The target is the small subunit of molybdopterin synthase: MATVNFLGPINKKSISVTCSSLKELKEFLSEDKDLKEWLSLCAVAVNDKIVSSLDIKLKDDDVVNLLPPVSGG

The starting binder is a nanobody: EVQLVESGGGLVQPGGSLTLSCAASGFTFSDYNMAWYRQAPGKKRELVAGISTGGIIAYMDSVKGRFTISRDNAKNSVYLQMNSLRAEDTAVYYCARTKGNPFSDEDEMDSWGQGTLVTVSS

Backbone model:
């Protein structure tokens, strides 16, 4: 299972999910209305590497970080 | 009438195992995402595990590798196998359903059972 962390103002606890790809994960998370809004704004990192494609497969023990835009304060 | 009835709770020693069951009635079970939540004394009710109609499963990190959620659409039931139980797992466990994401906050669940108590003695 991959671990999903929701960073910054998202205010959701980390979960482990059985999704096999980043595309499947985003579809799953988009069913939550609050997360749907964040997903359109967030950068996504897999194992600390920012990714630009949804075609990335997820392996067991992968870590997905959802990185919202940084507020200047 | 929608009903979710949990069973299988009880008193168990640390390191022990329990299987919780949730019997559902009054709706088309296979159309709904299902979740187990728990509430310890003085704490907010929190997600333990969720299972979607499409087979996606999510766990909170503290139970990953110890708990297993499953569903049987033919029996209208959801199960939670709890292994390697710890004192911090002591809580009332609730079964819930939703058309939304099963790991969402509790206010997005549209029906709840009455709960079953799990006590892990130290």
């Amino acid at each position: 299972m991959a671990t999903v962390n929701f960073l910054g103002p998202i205010n959701k606890k980390s979960i482990s999910v059985t999704c096999s790809s980043l595309k499947e994960l985003k579809e799953f998370l988009s069913e939550d209305k609050d997360l749907k809004e964040w997903l359109s704004l967030c950068a996504v990192a897999v194992n600390d590497k920012i990714v630009s494609s949804l075609d990335i497969k997820l392996k067991d023990d992968d870590v997905v970080n959802l990185l919202p835009p940084v507020s200047g304060g | 009438e929608v009903q979710l009835v949990e069973s299988g709770g009880g008193l168990v020693q640390p390191g022990g195992s329990l299987t919780l069951s949730c019997a559902a009635s009054g709706f088309t079970f296979s159309d709904y995402n299902m979740a187990w939540y728990r509430q310890a004394p003085g704490k907010k009710r929190e997600l333990v595990a969720g299972i979607s109609t499409g087979g996606i499963i999510a766990y909170m990190d503290s139970v990953k590798g110890r708990f297993t959620i499953s569903r049987d659409n033919a029996k209208n039931s959801v199960y939670l196998q709890m292994n390697s139980l710890r004192a911090e797992d002591t809580a009332v466990y609730y079964c819930a359903r939703t058309k939304g994401n099963p790991f969402s906050d509790e206010d997005e669940m549209d029906s709840w059972g009455q709960g079953t108590l799990v006590t892990v003695s130290s």

The site combines a helical face of the target, where hydrophobic Phe28 lies beside acidic Glu31 and Asp32, with a stretch running from Lys12 through a strand to Thr18. The nanobody's CDR2 loop pairs backbone to backbone with target Ser16 and Thr18, while its CDR3 loop reaches across Phe28 and Asp32 to Lys12. Residues are numbered sequentially along each chain, not by an antibody scheme. All structures and effects on binding described here come from computation rather than measurement.

The first variant, Asn101→Lys in CDR3, leaves predicted affinity about unchanged. The asparagine hydrogen-bonds to the backbone of target Phe28 and rests against Phe28, Glu31 and Asp32. The lysine cannot be placed reliably, so it is unclear whether its charge reaches either acid.

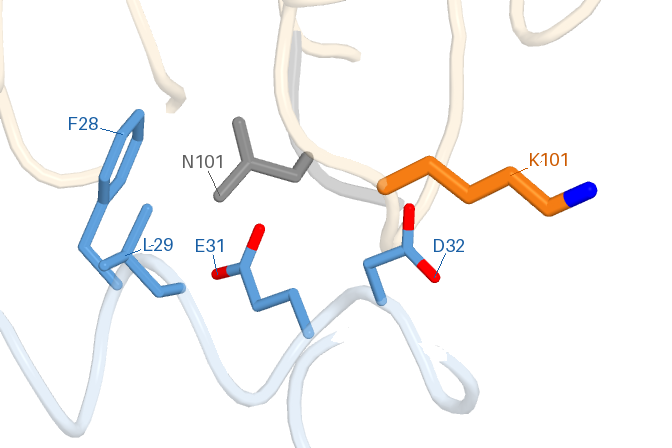
Asn101→Lys near target Phe28, Glu31 and Asp32, with the old side chain gray, the new one orange and target residues blue. These views use one predicted model apiece and draw its polar contacts as dashes; only those that persist from model to model count as bonds in the text.

In CDR2, Ile56→Arg is predicted to diminish binding. The isoleucine lies against target Cys19, Glu24 and Phe28. The arginine's position is uncertain, but a long, charged chain may be a poor substitute for that compact hydrophobic contact.

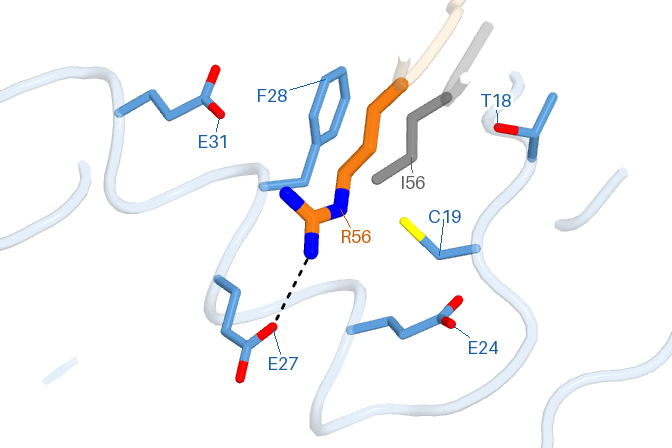
Ile56→Arg beside target Cys19, Glu24 and Phe28.

With Asn101→Leu, predicted affinity holds steady. Leucine gives up the hydrogen bond to target Phe28 but keeps the same neighbors and adds Leu29, so the extra packing may offset the lost bond.

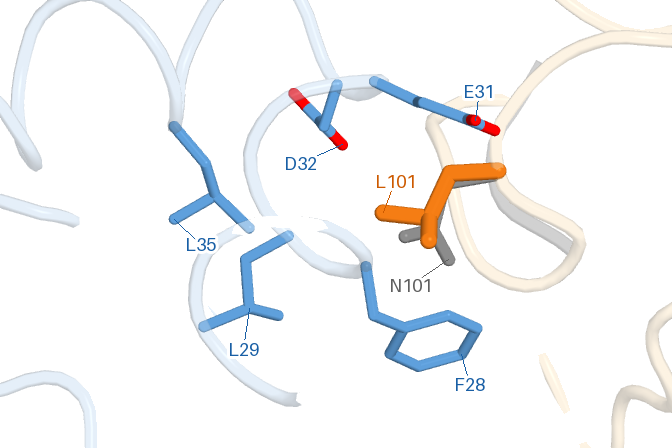
Asn101→Leu among target Phe28, Leu29, Glu31 and Asp32.

Asp105→Trp, farther along CDR3, is expected to hurt binding. It removes a salt bridge to target Lys12 and introduces a bulky ring whose placement is unresolved. Either change could contribute.

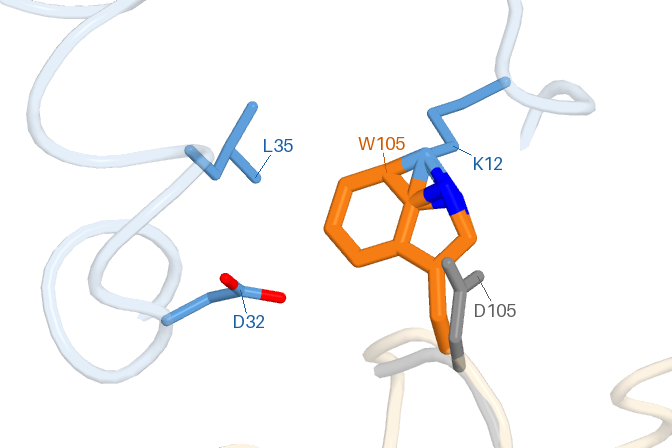
Asp105→Trp with target Lys12, Asp32 and Leu35.

Asp105→Glu makes little difference to predicted binding. Glutamate keeps the negative charge on a longer chain and might still pair with target Lys12, though its modelled position is too uncertain to say.

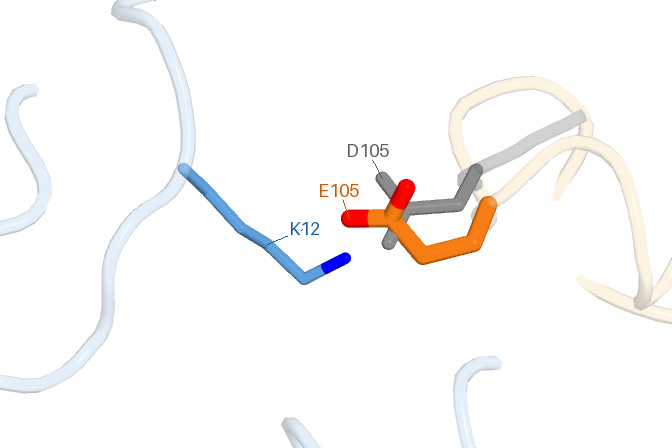
Asp105→Glu next to target Lys12.

Predicted affinity also stays level with Asp105→Ser. A hydrogen bond to target Asp34 replaces the salt bridge, while binder Ile57 loses its packing against target Thr18 and binder Asp61 its hydrogen bond to target Ser16. The salt bridge thus seems replaceable, which suggests that tryptophan's problem is its hydrophobic bulk.

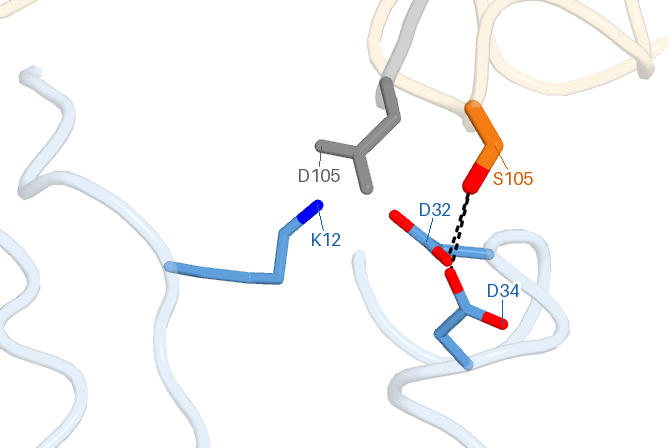
Asp105→Ser with target Lys12, Asp32 and Asp34.

Predicted affinity falls with Tyr59→Pro in CDR2. The tyrosine touches target Met1, and its backbone hydrogen-bonds to that of target Ser16. Proline's placement is uncertain, but it lacks a backbone NH and restricts the chain's shape, so it probably disturbs this pairing.

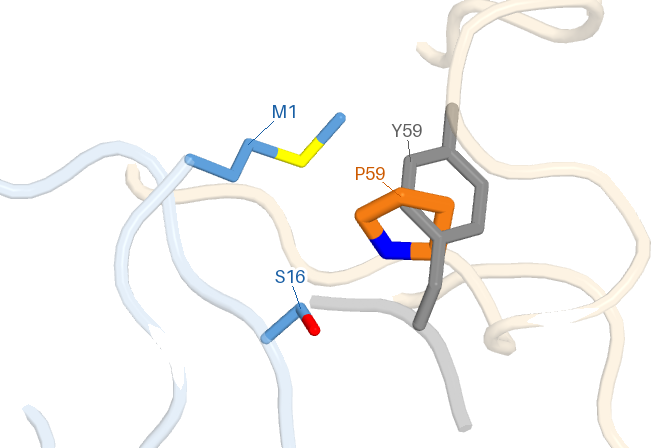
Tyr59→Pro opposite target Met1 and Ser16.

Asn101→Ser is predicted to boost binding. Residue 101 lets go of target Phe28, stays against Glu31 and Asp32, and forms a hydrogen bond from its own backbone to that of Glu31. The smaller side chain may let the loop settle closer. Binder Phe103 also gains contact with target Asp32, although binder Asp105 loses its salt bridge. This variant becomes the best design so far and the basis for further mutations.

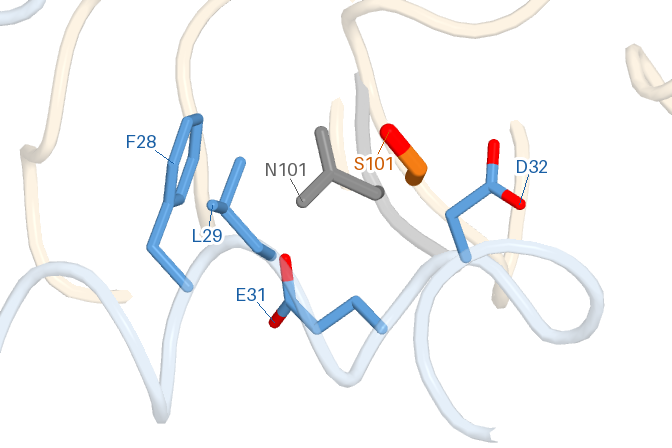
Asn101→Ser against target Phe28, Glu31 and Asp32.

On that background, Ser104→Ala in CDR3 is predicted to be neutral. Serine hydrogen-bonds to target Asp32, which alanine only grazes. The bond apparently adds little, perhaps because water can serve the aspartate equally well.

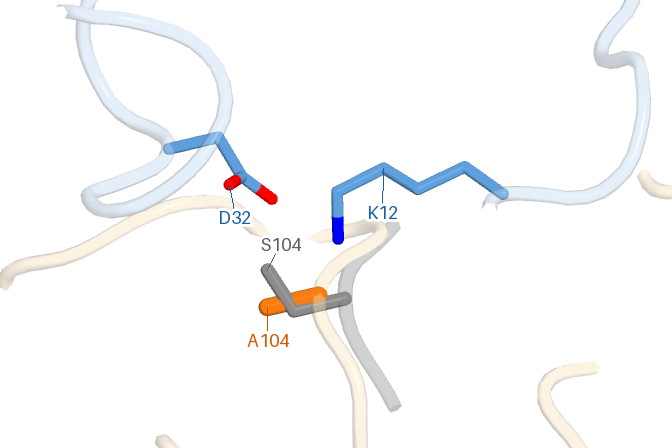
Ser104→Ala near target Lys12 and Asp32.

Gly100→Tyr, also in CDR3, leaves computed affinity much as it is. Glycine makes only faint contact with target Glu31, whereas tyrosine leans on target Lys33. That added contact brings no evident benefit.

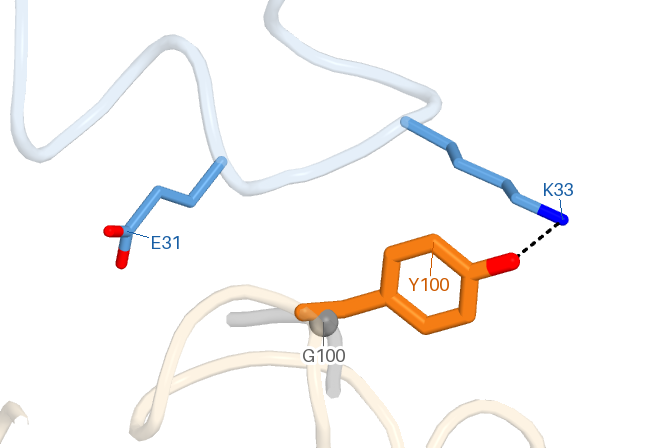
Gly100→Tyr beside target Glu31 and Lys33.

With Ser101→Val, predicted affinity decreases. Valine adds contact with target Phe28 and Leu29, but the backbone hydrogen bond to Glu31 disappears. Binder Ala58 also parts from target Phe28, and binder Phe103 from target Asp32, as though the branched side chain were propping the surfaces apart.

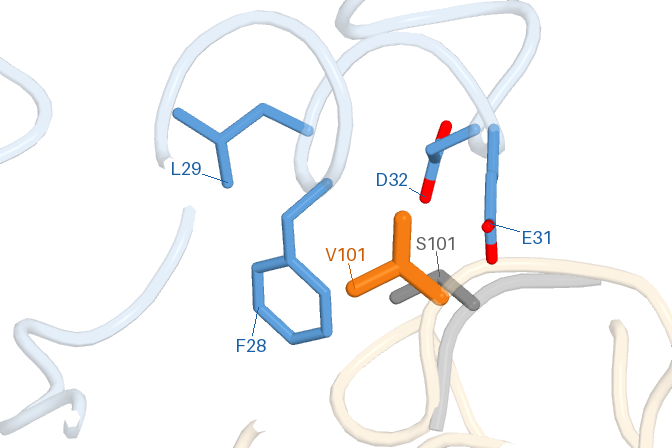
Ser101→Val among target Phe28, Leu29, Glu31 and Asp32.

Ile56→Gln is expected neither to help nor to hurt. Isoleucine here touches target Glu24 and Phe28. Glutamine keeps the Phe28 contact and hydrogen-bonds to target Thr18, Glu24 and the backbone of Cys19. Those bonds may only repay the cost of stripping water from a polar side chain.

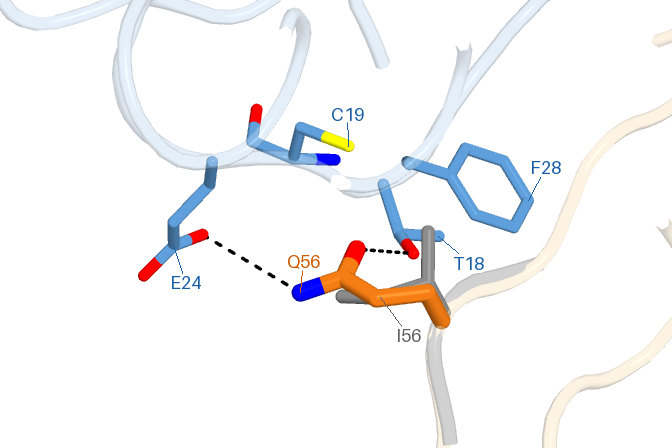
Ile56→Gln with target Thr18, Cys19, Glu24 and Phe28.

Predicted affinity rises with Phe103→Ile in CDR3. The phenylalanine contacts target Ile15, Phe28, Leu29, Asp32 and Leu35. Isoleucine keeps only Ile15 and Phe28, but its backbone hydrogen-bonds to target Lys12, and binder Asp105 regains its salt bridge to that lysine. A more compact hydrophobic residue may seat the loop better. Ile103 joins Ser101 in the best design so far.

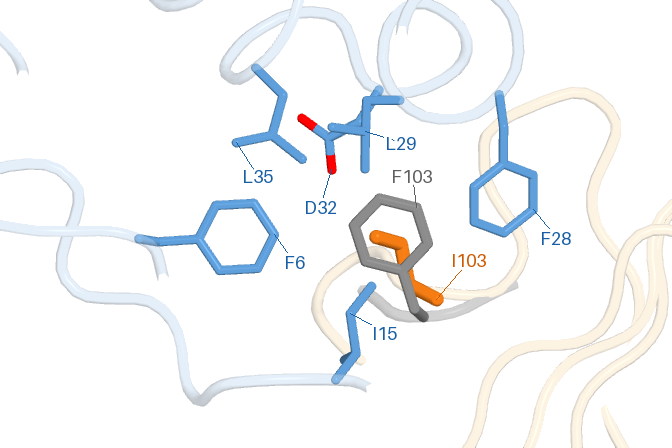
Phe103→Ile amid target Ile15, Phe28, Leu29 and Leu35.

Ile103→Leu is predicted to diminish binding. Leucine still meets target Ile15 and Phe28, but the backbone hydrogen bond to Lys12 is gone. Since the two side chains are isomers, shape is the likely cause: isoleucine branches next to the backbone and constrains it differently.

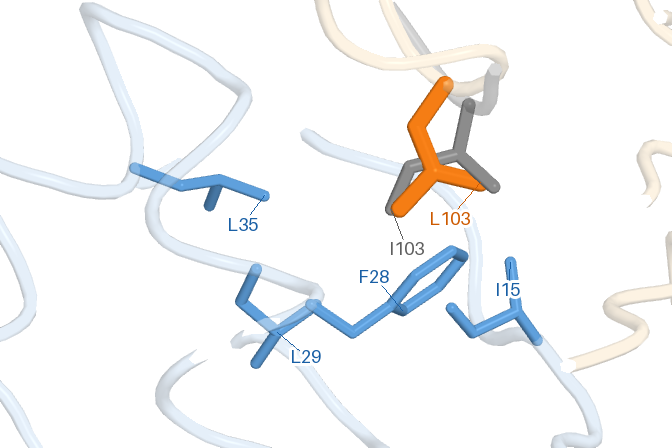
Ile103→Leu against target Ile15 and Phe28.

Predicted affinity falls steeply with Ser104→Arg. Arginine touches target Asp32 without making serine's hydrogen bond. Binder Ser101 loses its backbone bond to target Glu31, and binder Glu108 ends up near the like charges of target Asp32 and Asp34. Because alanine is tolerated at 104 in an earlier variant, the penalty probably comes from bulk displacing the loop, despite arginine's complementary charge.

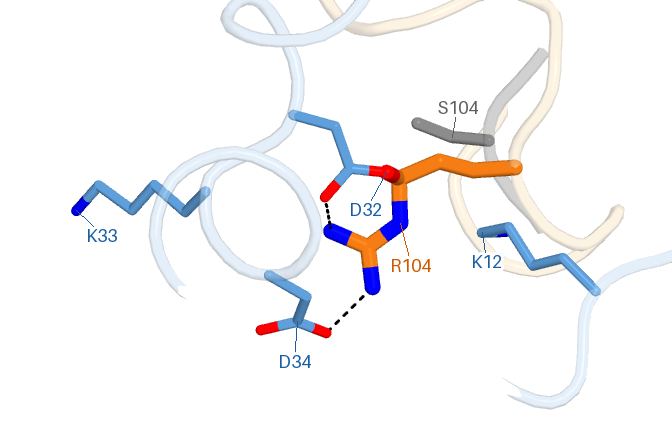
Ser104→Arg near target Asp32, Lys33 and Asp34.

Ser101→Asn, which restores the starting residue, is expected to hurt binding badly. The hydrogen bond to the backbone of target Phe28 returns at the expense of the one to Glu31. The effect is larger than that of the forward mutation, so serine may matter more with Ile103 in the binder.

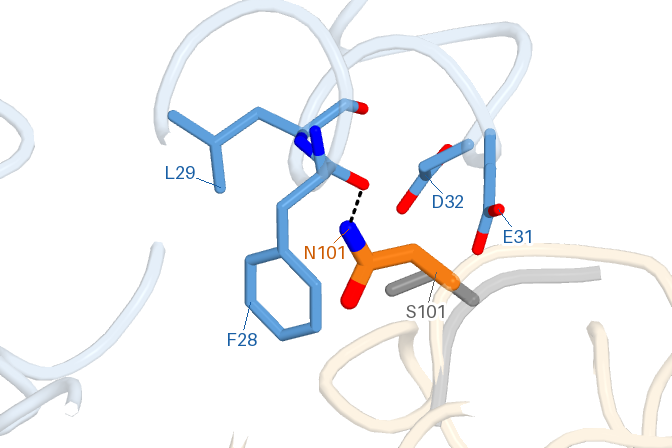
Ser101→Asn beside target Phe28, Glu31 and Asp32.

Ser101→Asp also brings a large decrease in predicted affinity. Aspartate still touches target Glu31 and Asp32, but it loses the backbone bond and places a negative charge beside Glu31. Binder Ser52 loses contact with target Phe28 as well. Repulsion plausibly adds to the cost of a larger side chain.

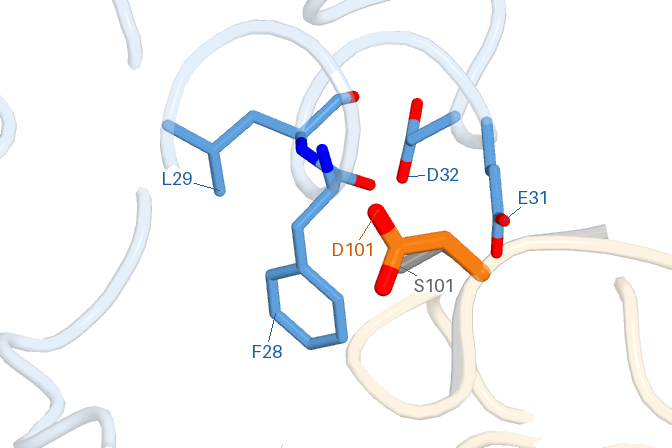
Ser101→Asp next to target Glu31 and Asp32.

With Ser52→Asn in CDR2, predicted affinity increases. Serine touches only target Phe28, while the longer asparagine keeps that contact and reaches Glu31 with a hydrogen bond. Engaging both helical residues seems to outweigh the loss of a salt bridge between binder Glu46 and target Lys13. Asn52 is carried into the best design so far.

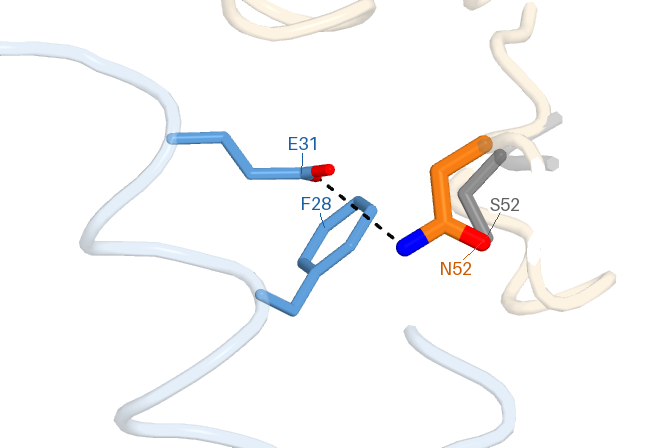
Ser52→Asn with target Phe28 and Glu31.

Ile103→Leu, now tried alongside Asn52, is again predicted to diminish binding. Isoleucine here touches only target Phe28 and leucine adds Ile15, so the local contacts do not explain the result. Elsewhere, binder Asp61 gains contact with target Ser14, but target Glu31 loses its hydrogen bond from binder Asn33 and its packing against binder Asn52. A looser hold on Glu31 may be responsible.

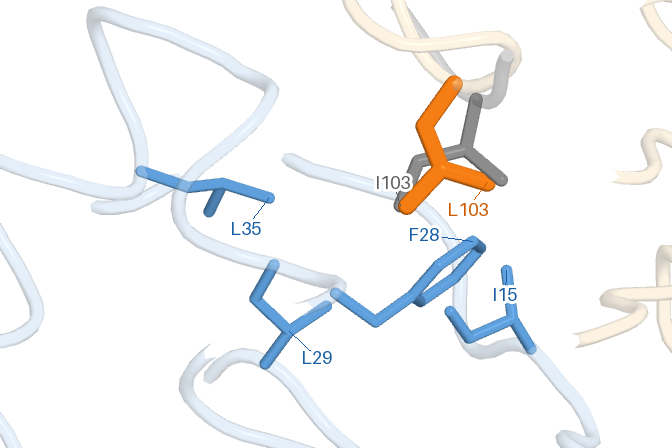
Ile103→Leu among target Ile15, Phe28, Leu29 and Leu35.

The best design overall combines Ser52→Asn, Asn101→Ser and Phe103→Ile. Its predicted binding is far better than that of the starting nanobody, and its interface is modelled with confidence.

Its sequence is: EVQLVESGGGLVQPGGSLTLSCAASGFTFSDYNMAWYRQAPGKKRELVAGINTGGIIAYMDSVKGRFTISRDNAKNSVYLQMNSLRAEDTAVYYCARTKGSPISDEDEMDSWGQGTLVTVSS

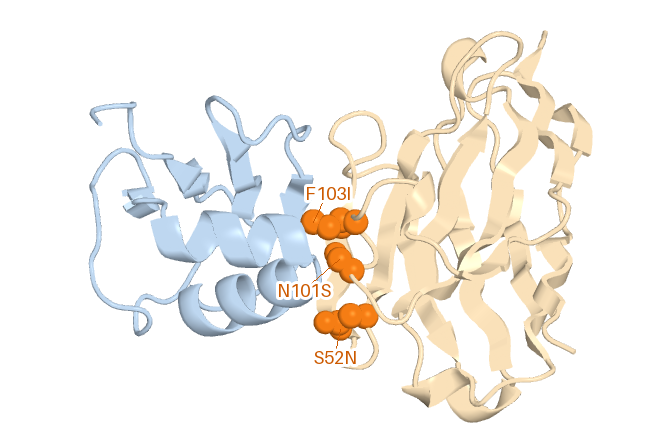
The whole final complex, with the target pale blue, the binder pale orange and side chains that differ from the start as orange spheres.

The predictions favor a binder that pairs with the target's strand, covers its Phe28 and offers hydrogen bonds to its Glu31. Binder Ile57 and Tyr59 provide the backbone pairing with target Thr18 and Ser16. Binder Asn52, Ile56, Ala58, Pro102 and Ile103 surround the Phe28 ring, while binder Asn33, Asn52 and the backbone of Ser101 bond to Glu31.

Among the side chains tried, the clearest preferences are a small serine at 101, isoleucine over leucine or phenylalanine at 103, and asparagine's longer polar reach at 52. Other binder positions allow some choice: isoleucine or glutamine at 56, glycine or tyrosine at 100, serine or alanine at 104, and an acid or serine at 105. The changes to avoid are proline at 59, arginine at 56 or 104, tryptophan at 105, and larger or acidic residues at 101. Touching more of this target is not enough to raise predicted affinity, and the favored CDR3 side chains appear to be those that let the loop's backbone sit close to the target's helix.